Learning what a bacterial DUF2283 domain asks of an antibody

The target is a DUF2283 domain-containing protein from bacteria, and the binder is an antibody Fv, a VH domain paired with a VL domain. Residues are numbered sequentially along each chain.

Target sequence: MRLLYDEHGDVLDVFFTEHESEVAKAGYELRKGIVLYLTAKMLPAQLTLVNYHRLTQLPAIHFDELAAHSGQIRKKLLRVVSTPPLSAILRIDPKTNYGHIMSPALLDVCVA

Starting design: VH: EVQLVESGGGLVQPGKSLKLSCEASGFTFSSYDMHWVRQAPGRGLESVAYISSGGSSTKYADAVKGRFTVSRDNAKNLLFLQMNILKSEDTAMYYCARDQRSLDYWGQGTMVTVSS VL: DIQMTQSPSSLPASLGDRVTINCQASQDLFYRFNWYQQKPGKAPKLLIYYITILKDGVPSRFSGSGSGRDSSFTISSLESEDIGSYYCQQSLQLPFTFGPGTKLEIK

Predicted complex (target, then binder):
């Protein structure tokens, strides 16, 4: 897992593959500014957090675009976000679709 | 400051070869993916080639696949484009560009003219 | 490959005008829209990345907006130094692709 933080733009990218060119086949916006990219096998490729510092300051984040999904797509997305490596970064209540960003101190260490 | 300087362009006949170079300075070259982008006179921008920071992954536009090869020497801060079997439609200004979420720094370009 | 379209292709404008250039991708880009300026005889220069983020040192009269497949680029009050061509670009999939460009001219 590699982290790339843009302090000027406040964008955090998290890569779960060895190369950026191992590109995700599908993107899923979980809410405005949080995009999960999956491989063709529905495995994590990348997570992008726009306005990262601001998102970590919120007491709770509503994952409204995740909430708008249904059926098999929603089940797969919930499985991905609830298991490693995503569960180390995001904590989402599947009943309310509210959550927060986990372990901001670990992510901040990678920026330094 | 970040600088990229291309060289090796010129006038060449169809079917011949050229090798372009790009010298990087002002940043840790080995940490960045790099691109070659070209622009025919009076035309828009067209991606040509991509190479990952370590050099292990490359990608080419369909129009140049099999004829052009991108490579890099991270110890010398050099990016290369070997252009074989040149065609008149390869006539363009060739730029190297640094990749960080976007093409955030560009060189000034080197002109390649393929003409009989 | 992701196809990019851009309109208008040519844009005559007066100093002080508000100028808007539009771009559309063949698929959702999830923030991977970027905008470049190319002044006559010069290399392209990144102005905006991820739809709305101004590169450091870019004047605040430049802005971007959009979502999904669409992005707009705006100059709030045109200055003489803004003459040149403007390109949108997708950075979601390799190879990166550019819009055909918009030539901004003083009328």
């Amino acid at each position: 897992m590699r982290l790339l933080y843009d302090e000027h733009g406040d964008v955090l990218d998290v890569f779960f593959t060895e190369h950026e060119s191992e590109v995700a086949k599908a993107g899923y916006e979980l809410r405005k500014g949080i995009v999960l990219y999956l491989t063709a096998k529905m495995l994590p490729a990348q997570l992008t957090l726009v306005n990262y510092h601001r998102l970590t300051q919120l007491p709770a984040i509503h994952f409204d675009e995740l909430a708008a999904h249904s059926g098999q797509i929603r089940k797969k997305l919930l499985r991905v976000v609830s298991t490693p490596p995503l569960s180390a970064i995001l904590r989402i209540d599947p009943k309310t679709n509210y959550g927060h960003i986990m372990s901001p101190a670990l992510l901040d260490v990678c920026v330094a | 400051e970040v600088q990229l300087v291309e060289s090796g362009g010129g006038l060449v006949q169809p079917g011949k070869s050229l090798k372009l170079s790009c010298e990087a300075s002002g940043f840790t070259f080995s940490s960045y993916d790099m691109h070659w982008v070209r622009q025919a006179p009076g035309r828009g921008l067209e991606s040509v080639a991509y190479i990952s920071s370590g050099g292990s992954s490359t990608k080419y536009a369909d129009a140049v696949k099999g004829r052009f090869t991108v490579s890099r020497d991270n110890a010398k801060n050099l990016l290369f484009l070997q252009m074989n079997i040149l065609k008149s439609e390869d006539t363009a200004m060739y730029y190297c560009a640094r990749d960080q979420r976007s093409l955030d720094y560009w060189g000034q370009g080197t002109m390649v003219t393929v003409s009989s | 490959d992701i196809q990019m379209t851009q309109s208008p292709s040519s844009l005559p404008a007066s100093l002080g005008d508000r100028v808007t250039i539009n771009c559309q991708a063949s698929q959702d880009l999830f923030y991977r829209f970027n905008w470049y300026q190319q002044k006559p005889g010069k290399a392209p220069k990144l102005l905006i990345y991820y739809i709305t983020i101004l590169k450091d040192g870019v004047p605040s009269r430049f802005s971007g907006s959009g979502s999904g497949r669409d992005s707009s680029f705006t100059i709030s009050s045109l200055e003489s130094e803004d003459i040149g061509s403007y390109y949108c670009q997708q950075s979601l999939q390799l190879p990166f692709t550019f819009g055909p460009g918009t030539k901004l001219e003083i009328k």

The structures and binding outcomes described here all come from a structure prediction model; none has been measured.

In the starting design, the VL does most of the touching. Its F30 packs on target G27, V35 and Y37, its Y31 hydrogen-bonds to target E29, and its R32 hydrogen-bonds to target Y37. VL Y50 packs on target V11 and hydrogen-bonds to D13, while VL L92 and L94 rest on target Y37 and S21. On the VH side, R101 forms a salt bridge with target D13 and hydrogen-bonds to the backbone of L4 and V11, and D33 sits near target E20, a residue of like charge. This design is the first template. Each new design changes the current template, which is replaced only when a design improves on it.

What happens if VL L92, which packs on target Y37, becomes phenylalanine? The L92F design is predicted to bind more tightly, so F92 joins the template. F92 now packs on target A26, while neighbouring VL F30 loses its packing on Y37. A likely reason is that a larger, aromatic side chain fills this nonpolar patch better than leucine.

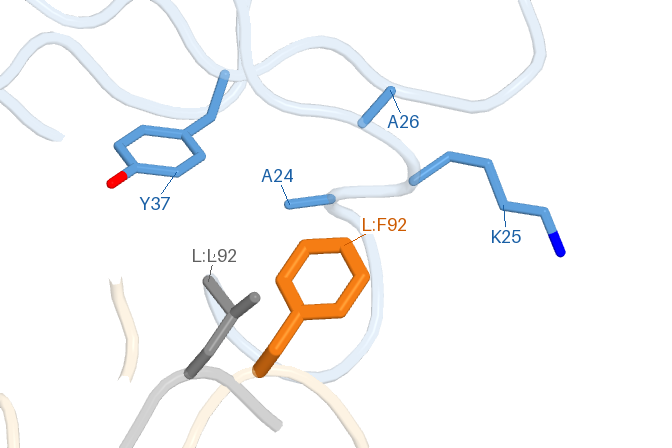
Close-up of VL L92F, with the old side chain in gray, the new one in orange and target residues A24, K25, A26 and Y37 in blue. In every panel, a dashed line is a polar contact in that particular model; some don't hold up in repeat predictions, and the text doesn't count them.

VL Y50 packs on target V11, D13 and T48 and hydrogen-bonds to D13. Could a glutamate, Y50E, do the same job? This design underperforms the template in silico by a wide margin, and Y50 stays. The model finds no binding pose it can trust for E50. The substitution stands alone, so the loss belongs to it, probably because it trades an aromatic ring for a negative charge facing the acidic D13.

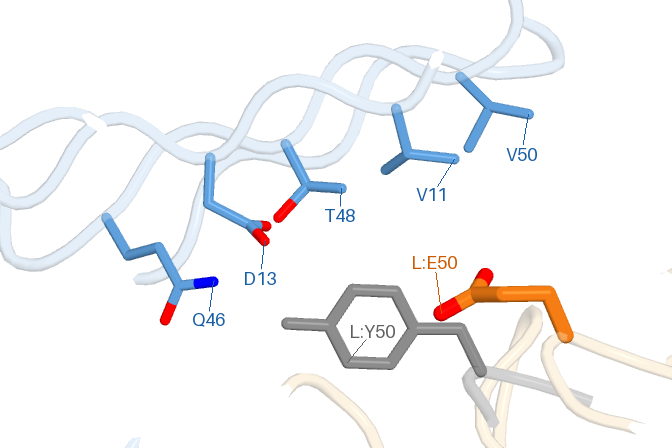
Close-up of VL Y50E with target residues V11, D13, Q46, T48 and V50.

Now consider two substitutions together, VH S56N and VL L94I. VH S56 only grazes target H19, and VL L94 only grazes S21. Does either matter? The design is predicted to bind about as well as the template, which is kept. N56 makes no lasting contact, while I94 packs on target S21 and E22. Isoleucine and leucine are similar in size and greasiness, which may be why so little changes.

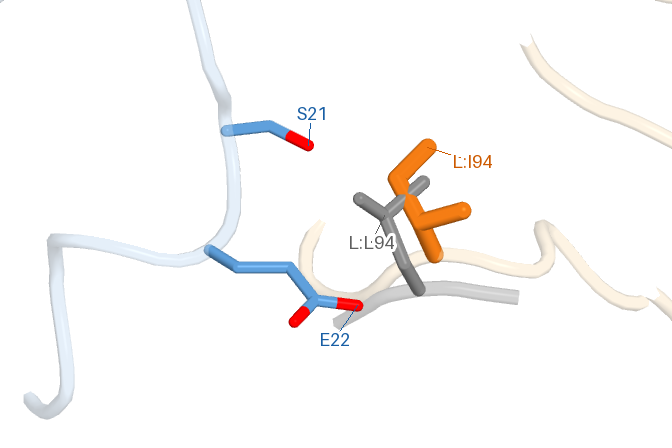
Close-up of VL L94I with target residues S21 and E22.

Next, VH D33E lengthens an acidic side chain that makes only slight contact with target H19, and VH D99N removes the charge from a residue with no steady contact. How does the pair fare? It outperforms the template in silico, and both substitutions are carried forward. E33 now hydrogen-bonds to the side chain and backbone of target S21, though it lies close to the like-charged E20, and N99 also hydrogen-bonds to S21. The extra reach of glutamate and the neutral amide of asparagine plausibly suit this polar spot, but the two effects cannot be separated.

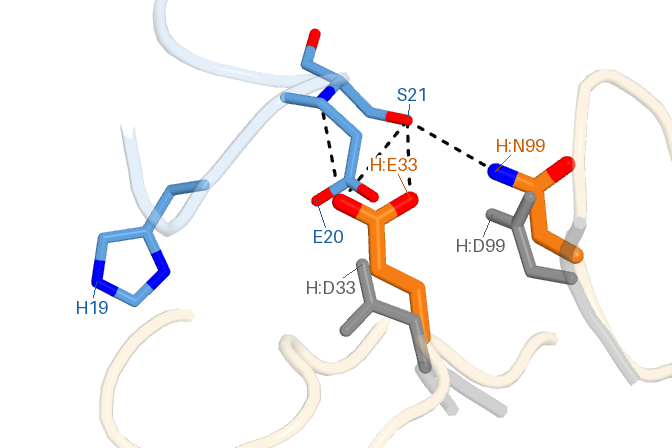
Close-up of VH D33E and VH D99N with target residues H19, E20 and S21.

VL R32 packs on target Y37 and hydrogen-bonds to Y37 and Q46; VL Q93 has no steady contact. What if they become R32K and Q93R? The new design is predicted to bind more tightly, and K32 and R93 enter the template. K32 keeps the packing on Y37 and the hydrogen bond to Q46. R93 hydrogen-bonds to the backbone of target A24 and K25 and packs on K25. The new contacts at 93 may account for much of the gain, since a long, polar arginine can reach what glutamine did not, but neither substitution is tested alone.

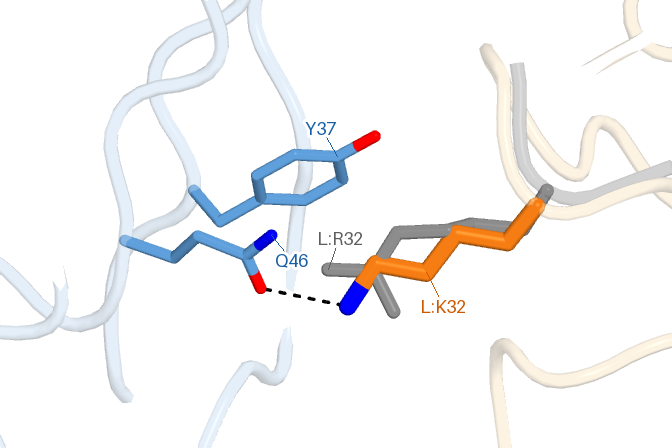
Close-up of VL R32K with target residues Y37 and Q46.

Four positions change at once in the next design: VH R101K, VL F30N, VL I53F and VL R93W. In the template, VH R101 forms a salt bridge with target D13 and hydrogen-bonds to the backbone of L4 and V11; VL F30 packs on G27, V35 and Y37; VL I53 packs on G9 and V11; and VL R93 holds the backbone of A24 and K25. Can the interface absorb all this? The design is predicted to bind far more weakly, and all four substitutions are dropped. No dependable pose emerges, so no new contacts can be read. Lysine keeps the charge of arginine but has fewer groups for hydrogen bonding, and asparagine lacks an aromatic ring; either could contribute, and the blame cannot be divided.

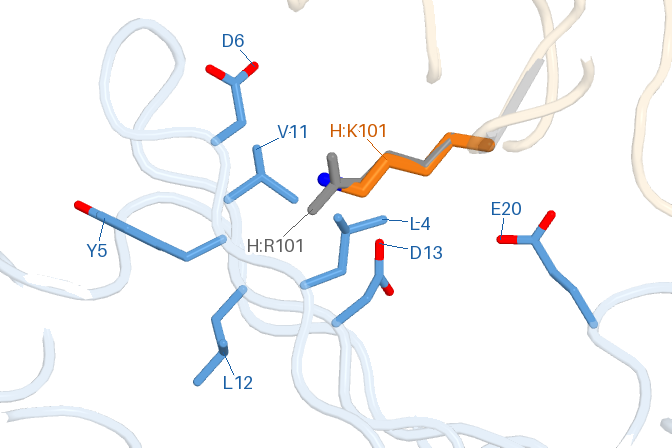
Close-up of VH R101K, the variant laid onto the template's pose, with target residues L4, Y5, D6, V11, L12, D13 and E20.

Are greasy side chains welcome at VH Y50, which packs on target S21, and at VL K32, which packs on Y37 and hydrogen-bonds to Q46? The design with VH Y50L and VL K32F underperforms badly in silico, leaving the template unchanged. The binder shifts on the target, L50 finds no steady contact, and F32 packs on V35 instead. Phenylalanine cannot replace lysine's hydrogen bond to Q46, a plausible part of the loss.

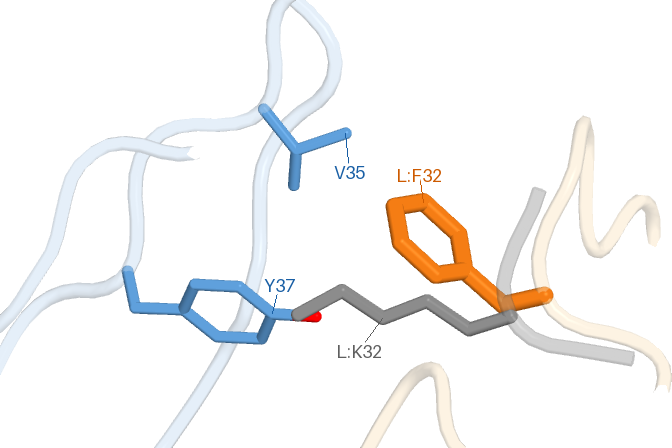
Close-up of VL K32F, with the old binder laid onto the new pose, and target residues V35 and Y37.

VL Y50 comes up again, this time as Y50N, alongside VL I53K. Y50 packs on target V11, D13 and T48 and hydrogen-bonds to D13 and Q46, while I53 packs on G9 and V11. Will smaller and more polar side chains serve? They are predicted to make the design bind more weakly, and neither is kept. N50 hardly reaches T48, and K53 holds on to V11 but not G9. Asparagine is probably too small to replace the tyrosine's broad contact, though I53K may share the blame.

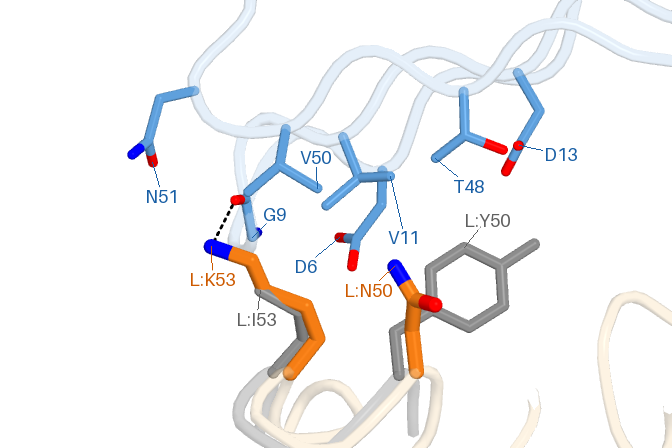
Close-up of VL Y50N and VL I53K with target residues D6, G9, V11, D13, T48, V50 and N51.

What of VH Y50F, VL Y31K, VL K32Q and VL L94I together? VH Y50 packs on target S21; VL Y31 packs on G33, V35 and V50 and hydrogen-bonds to the backbone of G33; VL K32 serves Y37 and Q46; and VL L94 packs on S21 and E22. Predicted binding falls sharply, so the template stands. The model cannot place this complex with any assurance. Exchanging aromatic Y31 for a charged lysine beside the target's valines is one plausible cause among four.

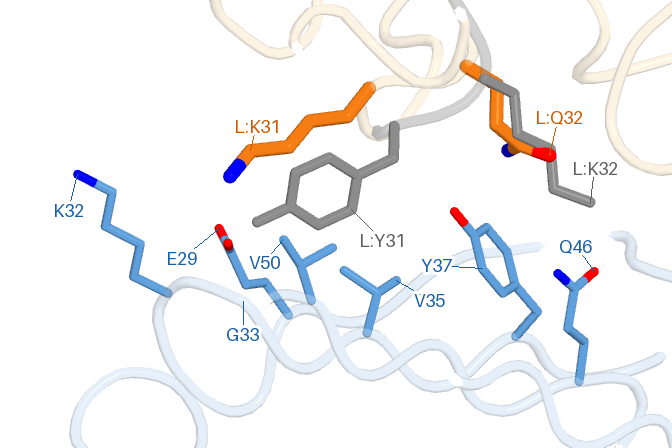
Close-up of VL Y31K and VL K32Q, the variant laid onto the template's pose, with target residues E29, K32, G33, V35, Y37, Q46 and V50.

Near target H19, VH S52 packs on the histidine and VH S57 just brushes it. Do S52A and S57F change the picture? The design comes out level with the template, which is retained. A52 still packs on H19, and F57 packs on H19 and E22. The contacts do not explain why this added packing brings no gain.

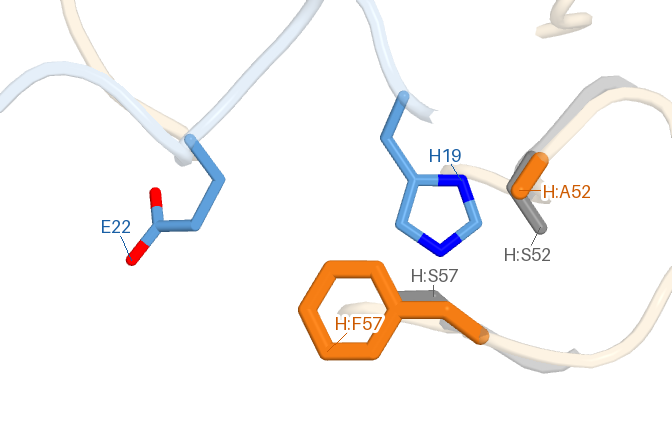
Close-up of VH S52A and VH S57F with target residues H19 and E22.

Another set of four is VH S57T, VL F30G, VL R93Q and VL F96W. VL F30 packs on target G27, V35 and Y37, and VL R93 holds the backbone of A24 and K25; VH S57 and VL F96 only skim H19 and S21. How much does this cost, if anything? The design is predicted to bind more weakly and is set aside. G30 and Q93 keep only faint contacts, while T57 and W96 have none that last. Glycine has no side chain to pack, which probably hurts, but the substitutions were not separated.

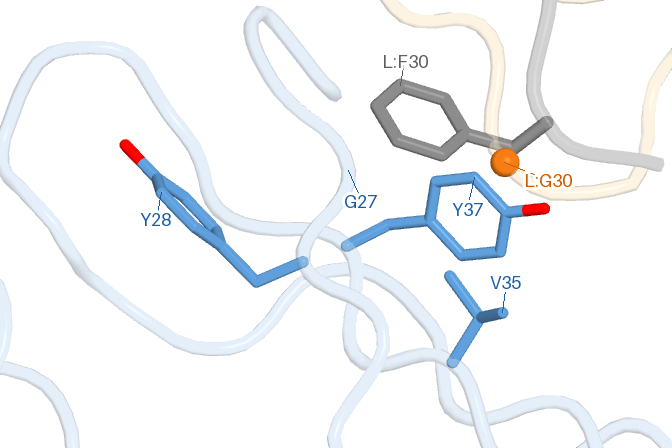
Close-up of VL F30G with target residues G27, Y28, V35 and Y37.

Could charge help where VL L94 packs on target S21 and E22, and where VL F96 lightly meets S21? With L94R and F96E, the design underperforms the template in silico, and both are discarded. Neither new residue makes a steady contact, and VH E33 loses its hydrogen bonds to the backbone of E20 and S21. The lost leucine packing may be part of the reason.

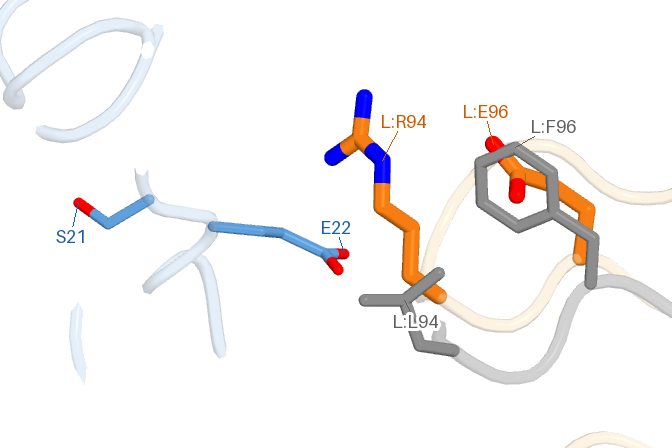
Close-up of VL L94R and VL F96E with target residues S21 and E22.

VH Y50, still packing on target S21, now becomes arginine, Y50R. With it come VH F29I, VL L29I and VL F33L, at positions that touch the target slightly or not at all. What does the combination do? It is predicted to bind more tightly, and all four substitutions pass into the template. R50 forms a salt bridge with target E22, while VH E33 gives up its contacts with E20. The pairing of opposite charges is the likeliest source of the gain, although the other three changes were not tested apart.

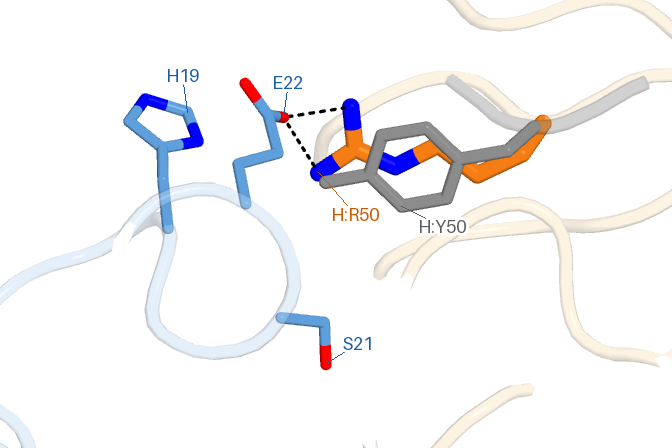
Close-up of VH Y50R with target residues H19, S21 and E22.

VL S91 hydrogen-bonds to target S21 through its own backbone. Does its side chain matter, then, if S91D is the only change? Predicted binding is essentially unchanged, and S91 remains. D91 barely meets S21, and nearby VL Y50 swaps its contacts with V11 and D13 for others with Y37 and V50. Why these shifts balance out is not clear from the contacts.

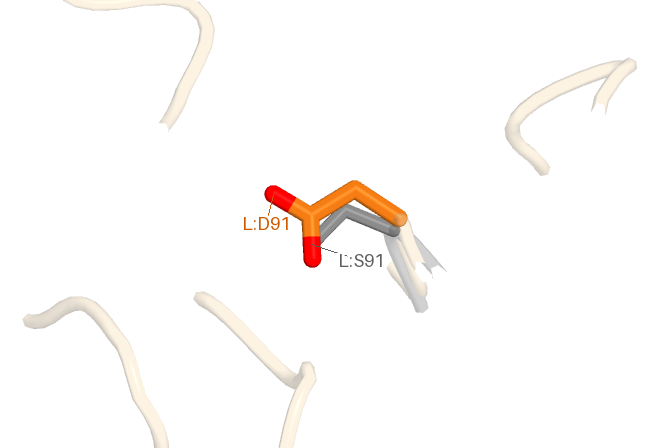
Close-up of VL S91D, with no target residue close enough to be drawn.

Suppose VL F92, packing on target A24 and Y37, returns to leucine, F92L, while VL D56, packing on H8, becomes phenylalanine, D56F. Where does that leave the design? It is predicted to bind more weakly, so neither substitution is adopted. F56 still packs on H8, but L92 keeps only Y37. The smaller leucine probably fills less of the patch, in line with L92F alone, though D56F could also contribute.

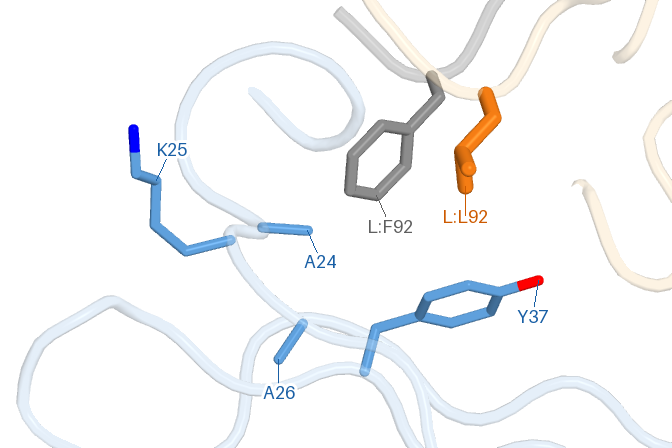
Close-up of VL F92L with target residues A24, K25, A26 and Y37.

The best design is therefore the template that carries VH F29I, D33E, Y50R and D99N with VL L29I, R32K, F33L, L92F and Q93R. It is predicted to bind far more tightly than the starting design, in a pose the model holds with confidence.

Best design: VH: EVQLVESGGGLVQPGKSLKLSCEASGFTISSYEMHWVRQAPGRGLESVARISSGGSSTKYADAVKGRFTVSRDNAKNLLFLQMNILKSEDTAMYYCARNQRSLDYWGQGTMVTVSS VL: DIQMTQSPSSLPASLGDRVTINCQASQDIFYKLNWYQQKPGKAPKLLIYYITILKDGVPSRFSGSGSGRDSSFTISSLESEDIGSYYCQQSFRLPFTFGPGTKLEIK

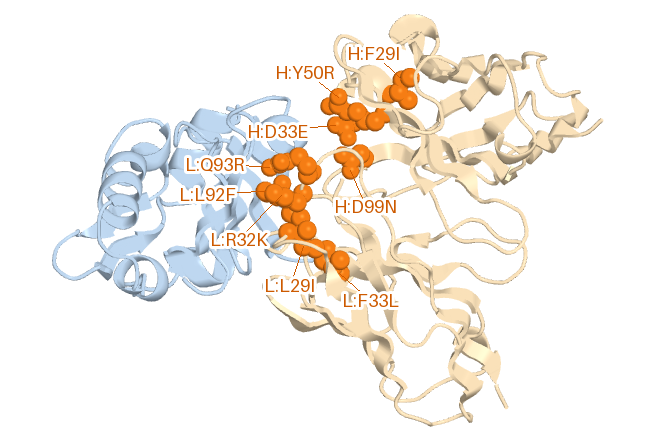
The whole final complex, with the target in pale blue, the binder in pale orange and the side chains that differ from the start shown as orange spheres.

What, then, do the predictions favor against this target? The clearest lessons are in the VL. Position 50 wants tyrosine, which packs on target V11 and T48 and hydrogen-bonds to D13; glutamate alone is very costly there, and asparagine also appears in a weaker design. Position 92 wants phenylalanine over leucine against A24 and Y37. Other lessons rest on combined changes and are less certain. Aromatic F30 and Y31 seem worth keeping beside the target's G27, E29 and V35, lysine suits position 32 better than phenylalanine or glutamine appear to, and arginine at 93 offers a grip on the backbone of A24. Leucine at 94 tolerates isoleucine in one design, but arginine there looks unhelpful. In the VH, R101 looks valuable for its salt bridge with D13, and arginine at 50 for its pairing with E22, where leucine and phenylalanine appear only in much weaker designs. Glutamate at 33 and asparagine at 99 are favored as a pair near S21. Above all, the predictions advise against placing negative charge near D13, or giving up well-packed aromatic side chains for small or polar ones.